# Designing a minibinder against a bacterial pyrimidine/purine nucleoside phosphorylase

The site on this bacterial pyrimidine/purine nucleoside phosphorylase asks a binder to handle polar backbone, aromatic rings and charge in close quarters. A strand running from Thr49 to Asp53 offers hydrogen-bonding groups, Tyr22, Phe23 and Phe52 present their rings, and Arg18, Asp53, Lys55 and Glu58 add charges of both signs. The structures and binding outcomes described here all come from computation, and none has been measured.

Target sequence: MSQTASPERFDQVSVLARANVYFGGGVVSHTVLFADGSKKTLGIVFPGTYSFDTKAPERMEVTAGALEVELPGAERRTYPAGTFFDVPGDAVFTIAVSGEPAQYVCSYL

Starting design: SSSFAERYAEFKRAIEEYRKPLREFAKANGFDRVSVGEDDNEDGYVAEFYVDKDDEQYFIARLVLPKRRRRR

Folding the sequences together gives this model.
């Protein structure tokens, strides 16, 4: 198991041309499909506060800017670019941006 | 102490109270998750509730908690 940090470039992938647009444009992502059948989403979070229920566990890697994050049972914490957090399944998590947009890679665990 | 802080805490509790039954609705009807966007504008604190399926959002409800009105 290698240490996880998403590369700057994903090679030999399919990208779904239609973007995923949430909250009227507050969060936007594209789905990327890998040869092994897995998927990730690459997204941008604009200023605002957004919360999501989870079904399966997820990993959120911050690739630009910073996310303010509230995870179950934890105090609010800032995750700058180069860091990640895991969200358990069947939970709720909150992300927020108050300045420059943040970017992320979401993987499904 | 601050009535502003109390109003915001009330707003966050209201979000969670509405999220609970919406989660049950989503599960029962095959949606993937509940998502909520928050806004803070002239109307007050605003929460917009969605159910998501296949990376698409379906709007369900908008909750508005007016900020304290009343000027001095």

The 72-residue binder initially lays its first strand alongside the target's, with its first helix and two further strands also making contact. Each mutant is built from and compared with the parent, meaning the best design up to that point.

## V34W/V36K

The binder's Val34 and Val36, both in the first strand, make backbone hydrogen bonds with the target's Asp53 and Ser51, respectively. Replacing them with tryptophan and lysine gives a mutant that underperforms badly in silico, with no reliable placement on the target. Losing two compact, strand-favoring residues may unsettle the pairing, though the changes cannot be judged separately.

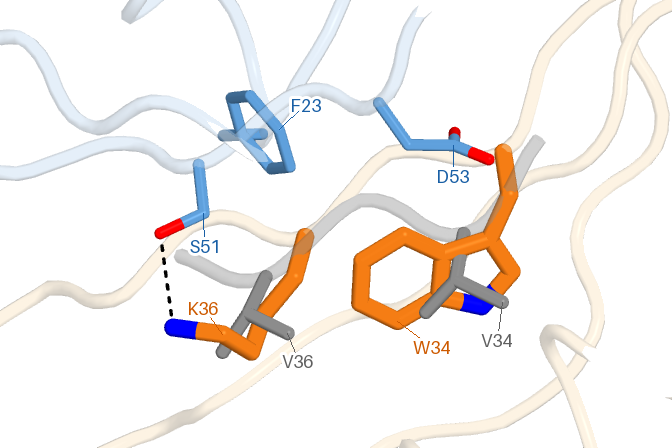
V34W/V36K near the target's Phe23, Ser51 and Asp53, with old side chains in gray, new ones in orange and target residues in blue. Here and below, any dashes link polar atoms that lie close in one sampled model; a bond that most other predictions lack is treated as absent in the text.

## V34K/G37V

Here the binder's Val34, paired with the target's Asp53, becomes lysine, and Gly37, which only grazes the target's Phe23, Thr49 and Tyr50, becomes valine. This mutant also underperforms by a wide margin, and its bound position is uncertain. Lysine may support the strand poorly, or a branched side chain may fit awkwardly at 37.

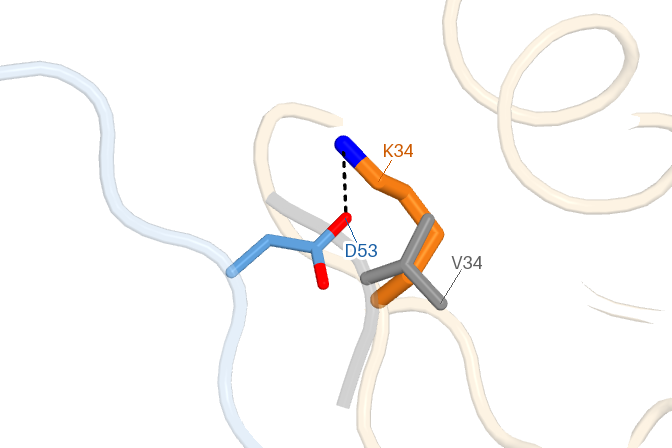
V34K beside the target's Asp53.

## R23K/D32S

Arg23 in the binder's first helix forms a salt bridge with the target's Asp53, while Asp32 in its first strand brushes the target's Lys55. With lysine and serine in their places, the design underperforms the parent in silico.

Lys23 rests against Asp53 without the salt bridge, Ser32 makes no lasting contact, and the binder's Arg33 stops packing on Asp53. Keeping the positive charge may not be enough, since arginine reaches farther and offers a carboxylate more hydrogen-bond donors.

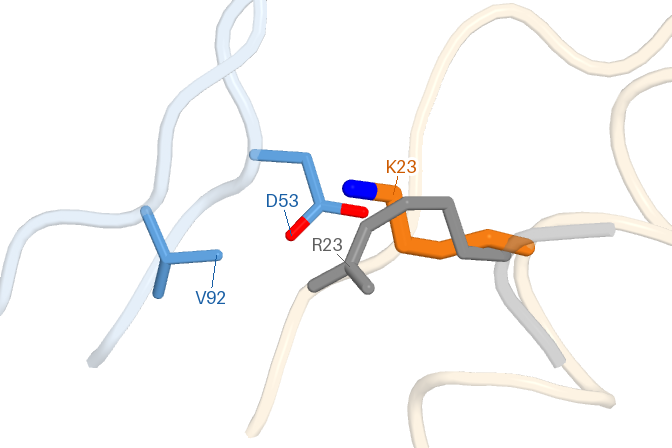
R23K with the target's Asp53 and Val92.

## S35A/D52I

The binder's Ser35 lies against the target's Phe23 and Phe52, and its Asp52, in the second strand, hardly reaches the target's Tyr22. The alanine and isoleucine mutant outperforms the parent in silico, and both changes are carried forward.

Ala35 keeps the serine's contacts, and Ile52 now packs against the target's Tyr22 and Phe52. Salt bridges also appear from the binder's Asp32 to the target's Lys55 and from its Arg33 to the target's Glu58. Nonpolar side chains probably suit this aromatic patch because they cover the rings without burying a hydroxyl or a charge.

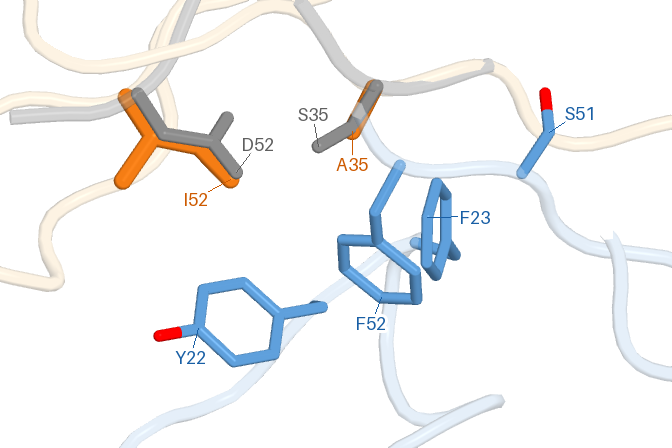
S35A/D52I with the target's Tyr22, Phe23, Ser51 and Phe52.

## Y50F/I52A

In the binder's second strand, Tyr50 leans on the target's Phe23, and Ile52 on the target's Tyr22 and Phe52. Trimming them to phenylalanine and alanine makes the design underperform severely in silico.

The new ring still meets Phe23, but Ala52 has no stable contact. The binder's Ala35 loses the target's Phe52, and its Arg33 loses the bridge to Glu58, although its Val34 adds a backbone hydrogen bond to Asp53. Uncovering the aromatic patch is the likeliest cost, and the missing tyrosine hydroxyl may contribute.

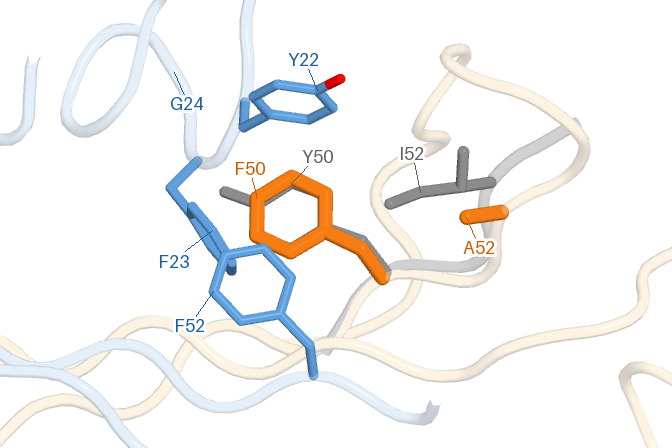
Y50F/I52A with the target's Tyr22, Phe23, Gly24 and Phe52.

## R19K/A35Q

From the binder's first helix, Arg19 hydrogen-bonds to the target's Ser51, forms a salt bridge with Asp53 and packs against Val92. It becomes lysine, while the binder's Ala35, against the target's Phe23 and Phe52, becomes glutamine. The mutant underperforms heavily and yields no dependable complex. Lysine may be unable to span arginine's partners, and glutamine may be too large and polar for the space beside the rings.

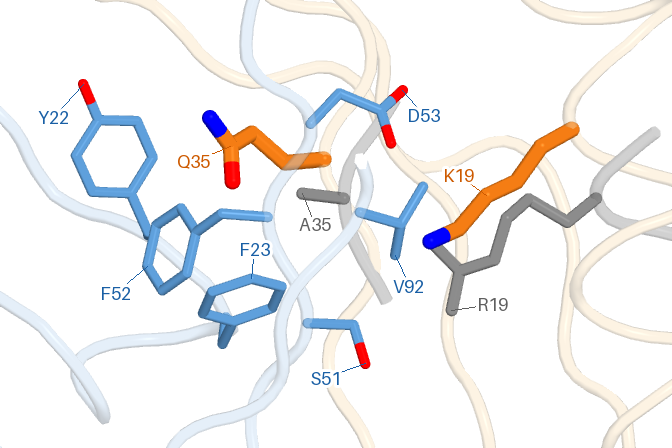
R19K/A35Q with the target's Tyr22, Phe23, Ser51, Phe52, Asp53 and Val92.

## V34I/E38R

The binder's Val34 pairs with the target's Asp53, and farther along the strand Glu38 both pairs with and packs against the target's Thr49. Changing them to isoleucine and arginine produces a design that greatly underperforms in silico.

Yet the backbone bonds survive, Arg38 still touches Thr49, and Ile34 adds packing on Asp53. The binder's Lys12 even gains a salt bridge to the target's Glu70. These contacts do not explain the decline.

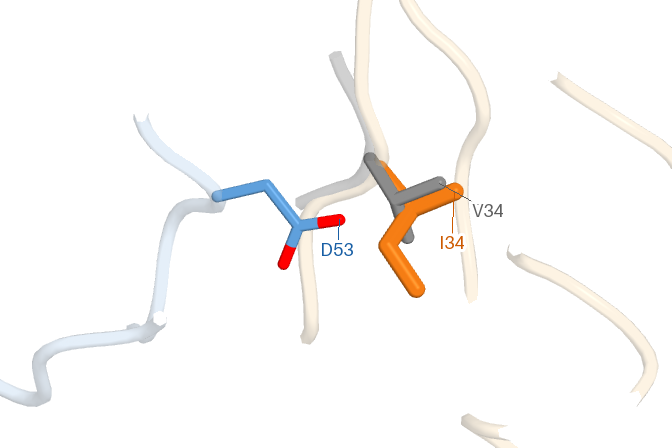
V34I beside the target's Asp53.

## V34P/E56Q

This mutant puts proline at the binder's Val34, the backbone partner of the target's Asp53, and glutamine at Glu56, a third-strand residue salt-bridged to the target's Arg18. It underperforms the parent by a long way in silico.

Pro34 touches Asp53 but loses the backbone bond, as might be expected of a residue with no amide hydrogen. Gln56 hydrogen-bonds to Arg18 and packs against it in place of the salt bridge. The binder's Arg33 also loses the target's Glu58, and its Ala35 the target's Phe52, suggesting that this end of the strand has loosened.

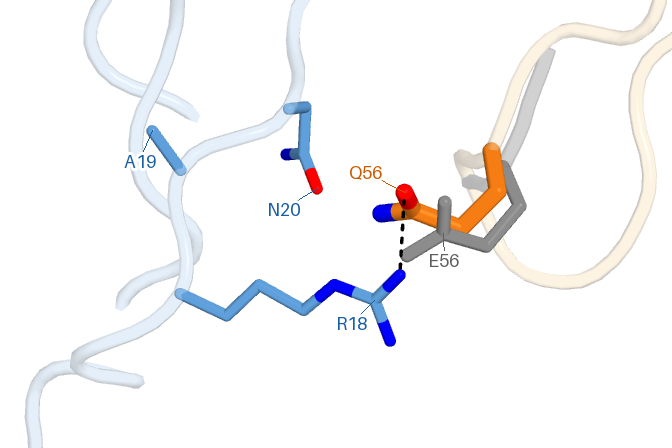
E56Q with the target's Arg18, Ala19 and Asn20.

## R19Y/V34N

Tyrosine replaces the binder's Arg19, which engages the target's Ser51, Asp53 and Val92, and asparagine replaces Val34, which also bonds to Asp53. In silico the mutant underperforms sharply, and no trustworthy binding mode emerges. Tyrosine cannot supply the salt bridge and asparagine is a poor strand former, so either could be responsible.

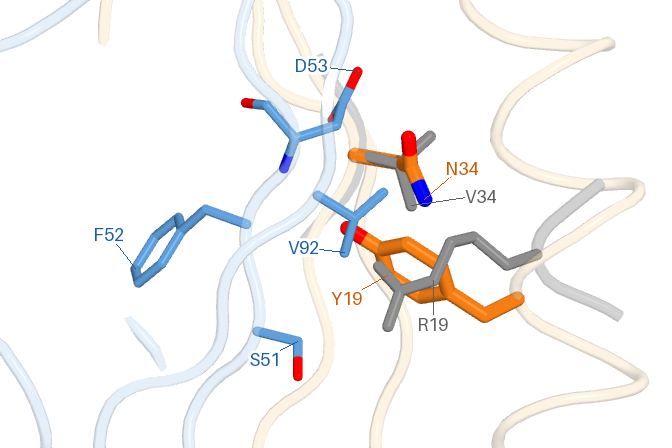
R19Y/V34N with the target's Ser51, Phe52, Asp53 and Val92.

## E38P

The binder's Glu38, which packs on the target's Thr49 and bonds to its backbone, is changed to proline on its own. The result underperforms drastically in silico.

Both Thr49 contacts remain, and the binder's Arg23 and Lys27 gain salt bridges to the target's Asp90, but its Ile52 comes off the target's Phe52. The binder may have shifted at the expense of the aromatic patch. Since arginine at 38 also appeared in a poor mutant, glutamate itself may matter in a way the contacts do not reveal.

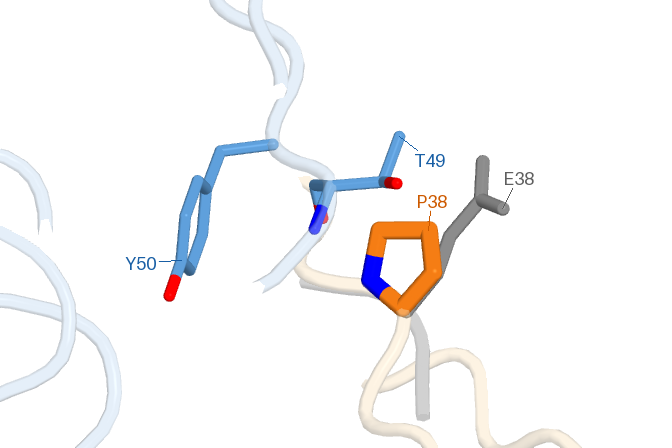
E38P with the target's Thr49 and Tyr50.

## D55G

Asp55, in the loop before the binder's third strand, packs against the target's Asn20 and hydrogen-bonds to Tyr22. With glycine here, the mutant outperforms in silico and becomes the parent.

Gly55 only skims the target's Asn20, Val21 and Tyr22, and the binder's Asp32 loses its salt bridge to the target's Lys55, so added contacts cannot account for the gain. Glycine may let the loop turn more comfortably, or spare the cost of stripping water from a carboxylate.

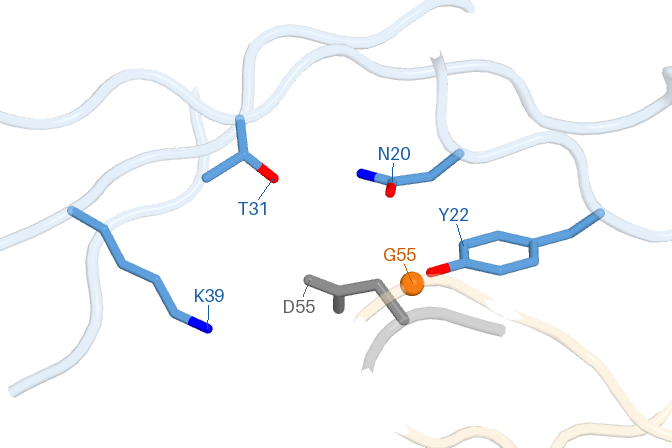
D55G with the target's Asn20, Tyr22, Thr31 and Lys39.

## D39L/E56R

The binder's Asp39, in the first strand, has no persistent target contact, and in this parent its Glu56 makes only glancing contact with the target's Arg18. The leucine and arginine mutant performs about level with the parent in silico and is not adopted.

Leu39 stays clear of the target, while Arg56 packs against Arg18 despite their like charges. Both positions seem peripheral here, although opposing effects could be cancelling.

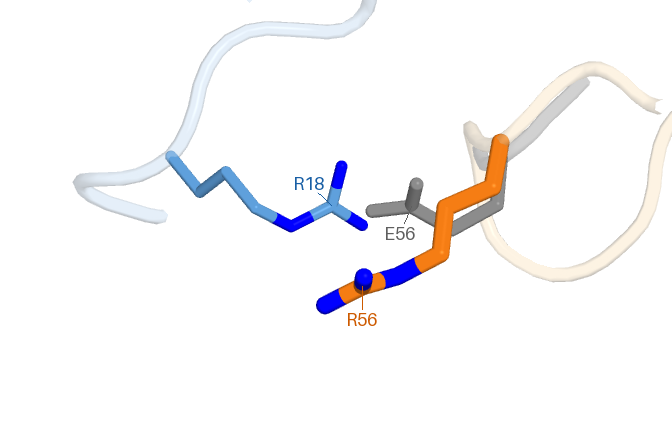
E56R beside the target's Arg18.

## V36T/Y50M

The binder's Val36 pairs with the backbone of the target's Ser51, and its Tyr50 packs on the target's Phe23. Substituting threonine and methionine gives a design that underperforms in silico.

Both contacts persist, but the binder's Arg19 loses its hydrogen bond to Ser51. Threonine's hydroxyl may disturb that neighborhood, or flexible methionine may cover Phe23 less well than tyrosine does.

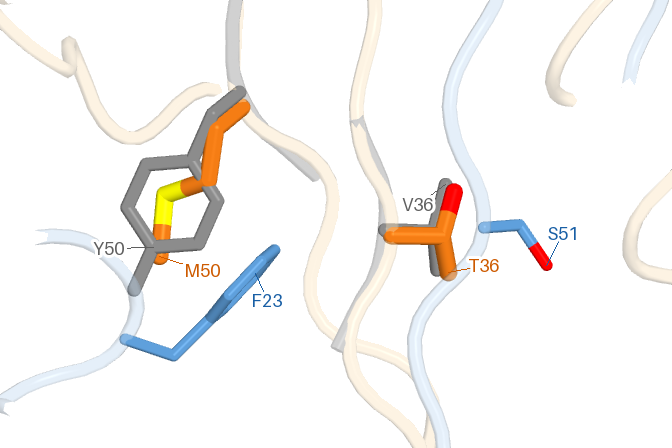
V36T/Y50M with the target's Phe23 and Ser51.

## Q57E

Gln57, in the binder's third strand, rests on the target's Tyr22 and hydrogen-bonds to the backbone of Phe23. Glutamate here roughly matches the parent in silico, so glutamine stays.

Glu57 makes the same contacts. A side-chain oxygen accepting a bond from the backbone would explain why amide and carboxylate serve about equally at this length.

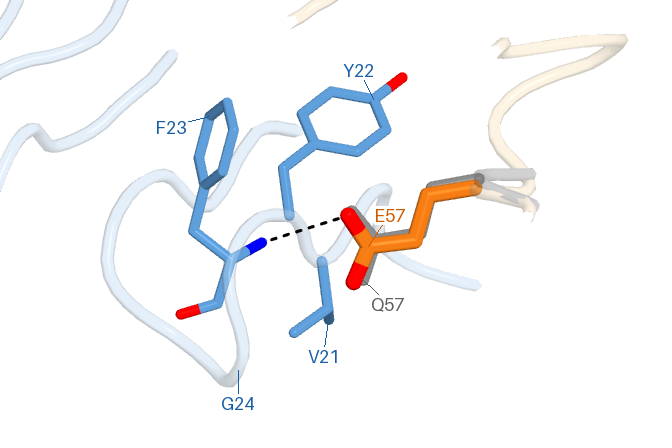
Q57E with the target's Val21, Tyr22, Phe23 and Gly24.

## G37Q/Q57D

The binder's Gly37, in faint contact with the target's Phe23, Thr49 and Tyr50, becomes glutamine. Its Gln57, against the target's Tyr22 and the Phe23 backbone, becomes aspartate. This mutant outperforms the parent in silico, and both changes are kept.

Gln37 packs on the target's Phe23 and Tyr50, plausibly filling space that glycine left empty, while Asp57 preserves the old contacts with a shorter side chain. The binder's Lys12 gains a salt bridge to the target's Glu70, and its Asp32 a backbone hydrogen bond to Lys55. In exchange, its Arg33 and Val34 stop packing on the target's Phe52 and Asp53, respectively.

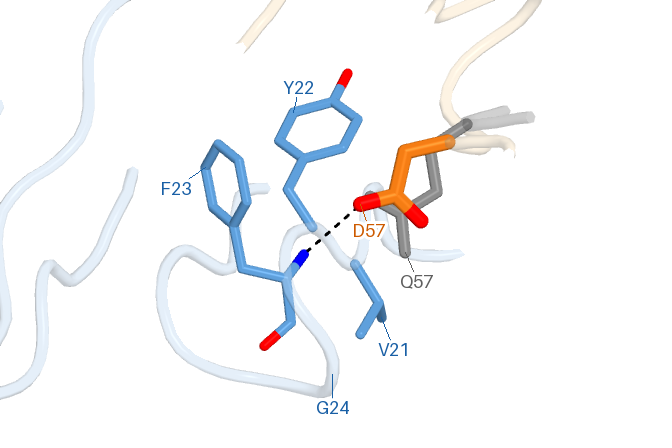
Q57D with the target's Val21, Tyr22, Phe23 and Gly24.

## R19Q/R33I

The binder's Arg19 engages the target's Ser51, Asp53 and Val92. Its Arg33 packs on Asp53, hydrogen-bonds to that residue's backbone and forms a salt bridge with the target's Glu58. Exchanging them for glutamine and isoleucine yields a mutant that underperforms in silico.

Gln19 retains only a light touch on Val92, and Ile33 packs against the target's Asp53 and Lys55. The binder's Val34 adds a backbone bond to Asp53, but that probably cannot make up for withdrawing positive charge from this acidic region.

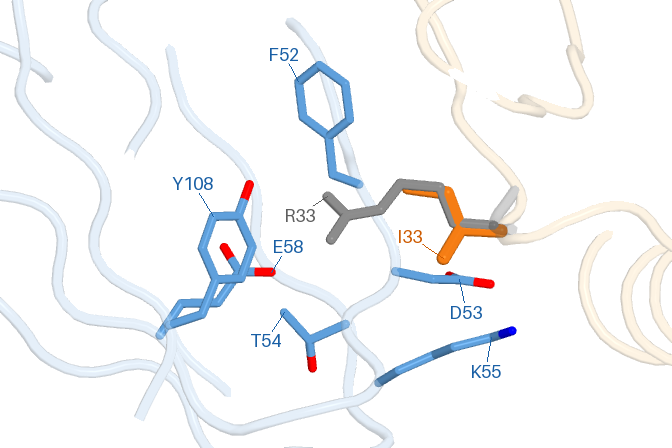
R33I with the target's Phe52, Asp53, Thr54, Lys55, Glu58 and Tyr108.

## D57Q

The binder's Asp57, which contacts the target's Tyr22 and the Phe23 backbone, returns to glutamine while Gln37 stays. The reversion underperforms in silico, showing that aspartate contributes in this background.

Gln57 keeps those contacts and adds packing on Phe23. The binder's Arg33 and Val34 recover their packing, and its Phe31 bonds through the backbone to the target's Lys55, but the links from binder Lys12 to Glu70 and binder Asp32 to Lys55 disappear. Since glutamate brought no gain earlier, aspartate's shorter reach may matter more than its charge, perhaps by seating the binder differently.

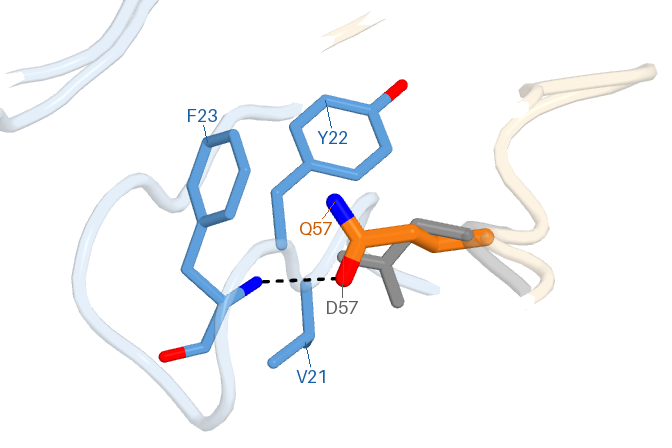
D57Q with the target's Val21, Tyr22 and Phe23.

## R19L/D57R

Leucine replaces the binder's Arg19, partner of the target's Ser51, Asp53 and Val92, and arginine replaces its Asp57, next to the target's Tyr22 and Phe23. The mutant underperforms steeply in silico and cannot be placed with confidence. Leucine cannot make arginine's polar bonds, and a long cation is probably a poor substitute for a short hydrogen-bond acceptor at 57.

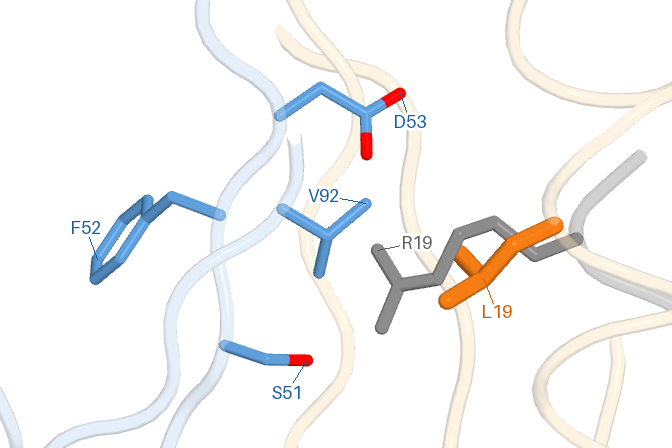
R19L, with the mutant laid onto the parent's pose, near the target's Ser51, Phe52, Asp53 and Val92.

## The resulting design

The best design is the G37Q/Q57D mutant, which carries S35A/G37Q/D52I/D55G/Q57D relative to the start. It far outperforms the starting design in silico, and its interface is predicted with confidence.

Final sequence: SSSFAERYAEFKRAIEEYRKPLREFAKANGFDRVAVQEDDNEDGYVAEFYVIKDGEDYFIARLVLPKRRRRR

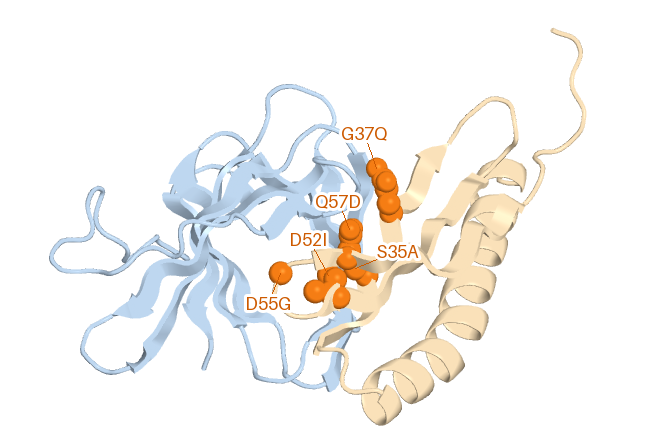
The whole final complex, with the target in pale blue, the binder in pale orange and side chains that differ from the start as orange spheres.

## What this target wants from a binder

The predictions favor a regular strand in which the binder's Val34, Val36 and Glu38 pair with the target's Asp53, Ser51 and Thr49. Proline at 38 is clearly disfavored. Every replacement of Val34 or Val36 also fares poorly, though always alongside a second change.

Around the target's Tyr22, Phe23, Tyr50 and Phe52, the models prefer close packing from the binder: small Ala35, unbranched Gln37, aromatic Tyr50 and bulky, nonpolar Ile52. They also favor glycine at the binder's loop position 55 and a short acceptor, aspartate, at 57 facing the Phe23 backbone. Binder positions 39 and 56 appear more forgiving.

The target's Asp53 and Glu58 are predicted to be best served by the binder's arginines at 19, 23 and 33. Every mutant that replaces one of them underperforms, even with lysine, although none tests that change alone. The computed results argue against removing these arginines, distorting the paired strand or uncovering the aromatic patch, and an extra salt bridge elsewhere is no guarantee of better predicted binding.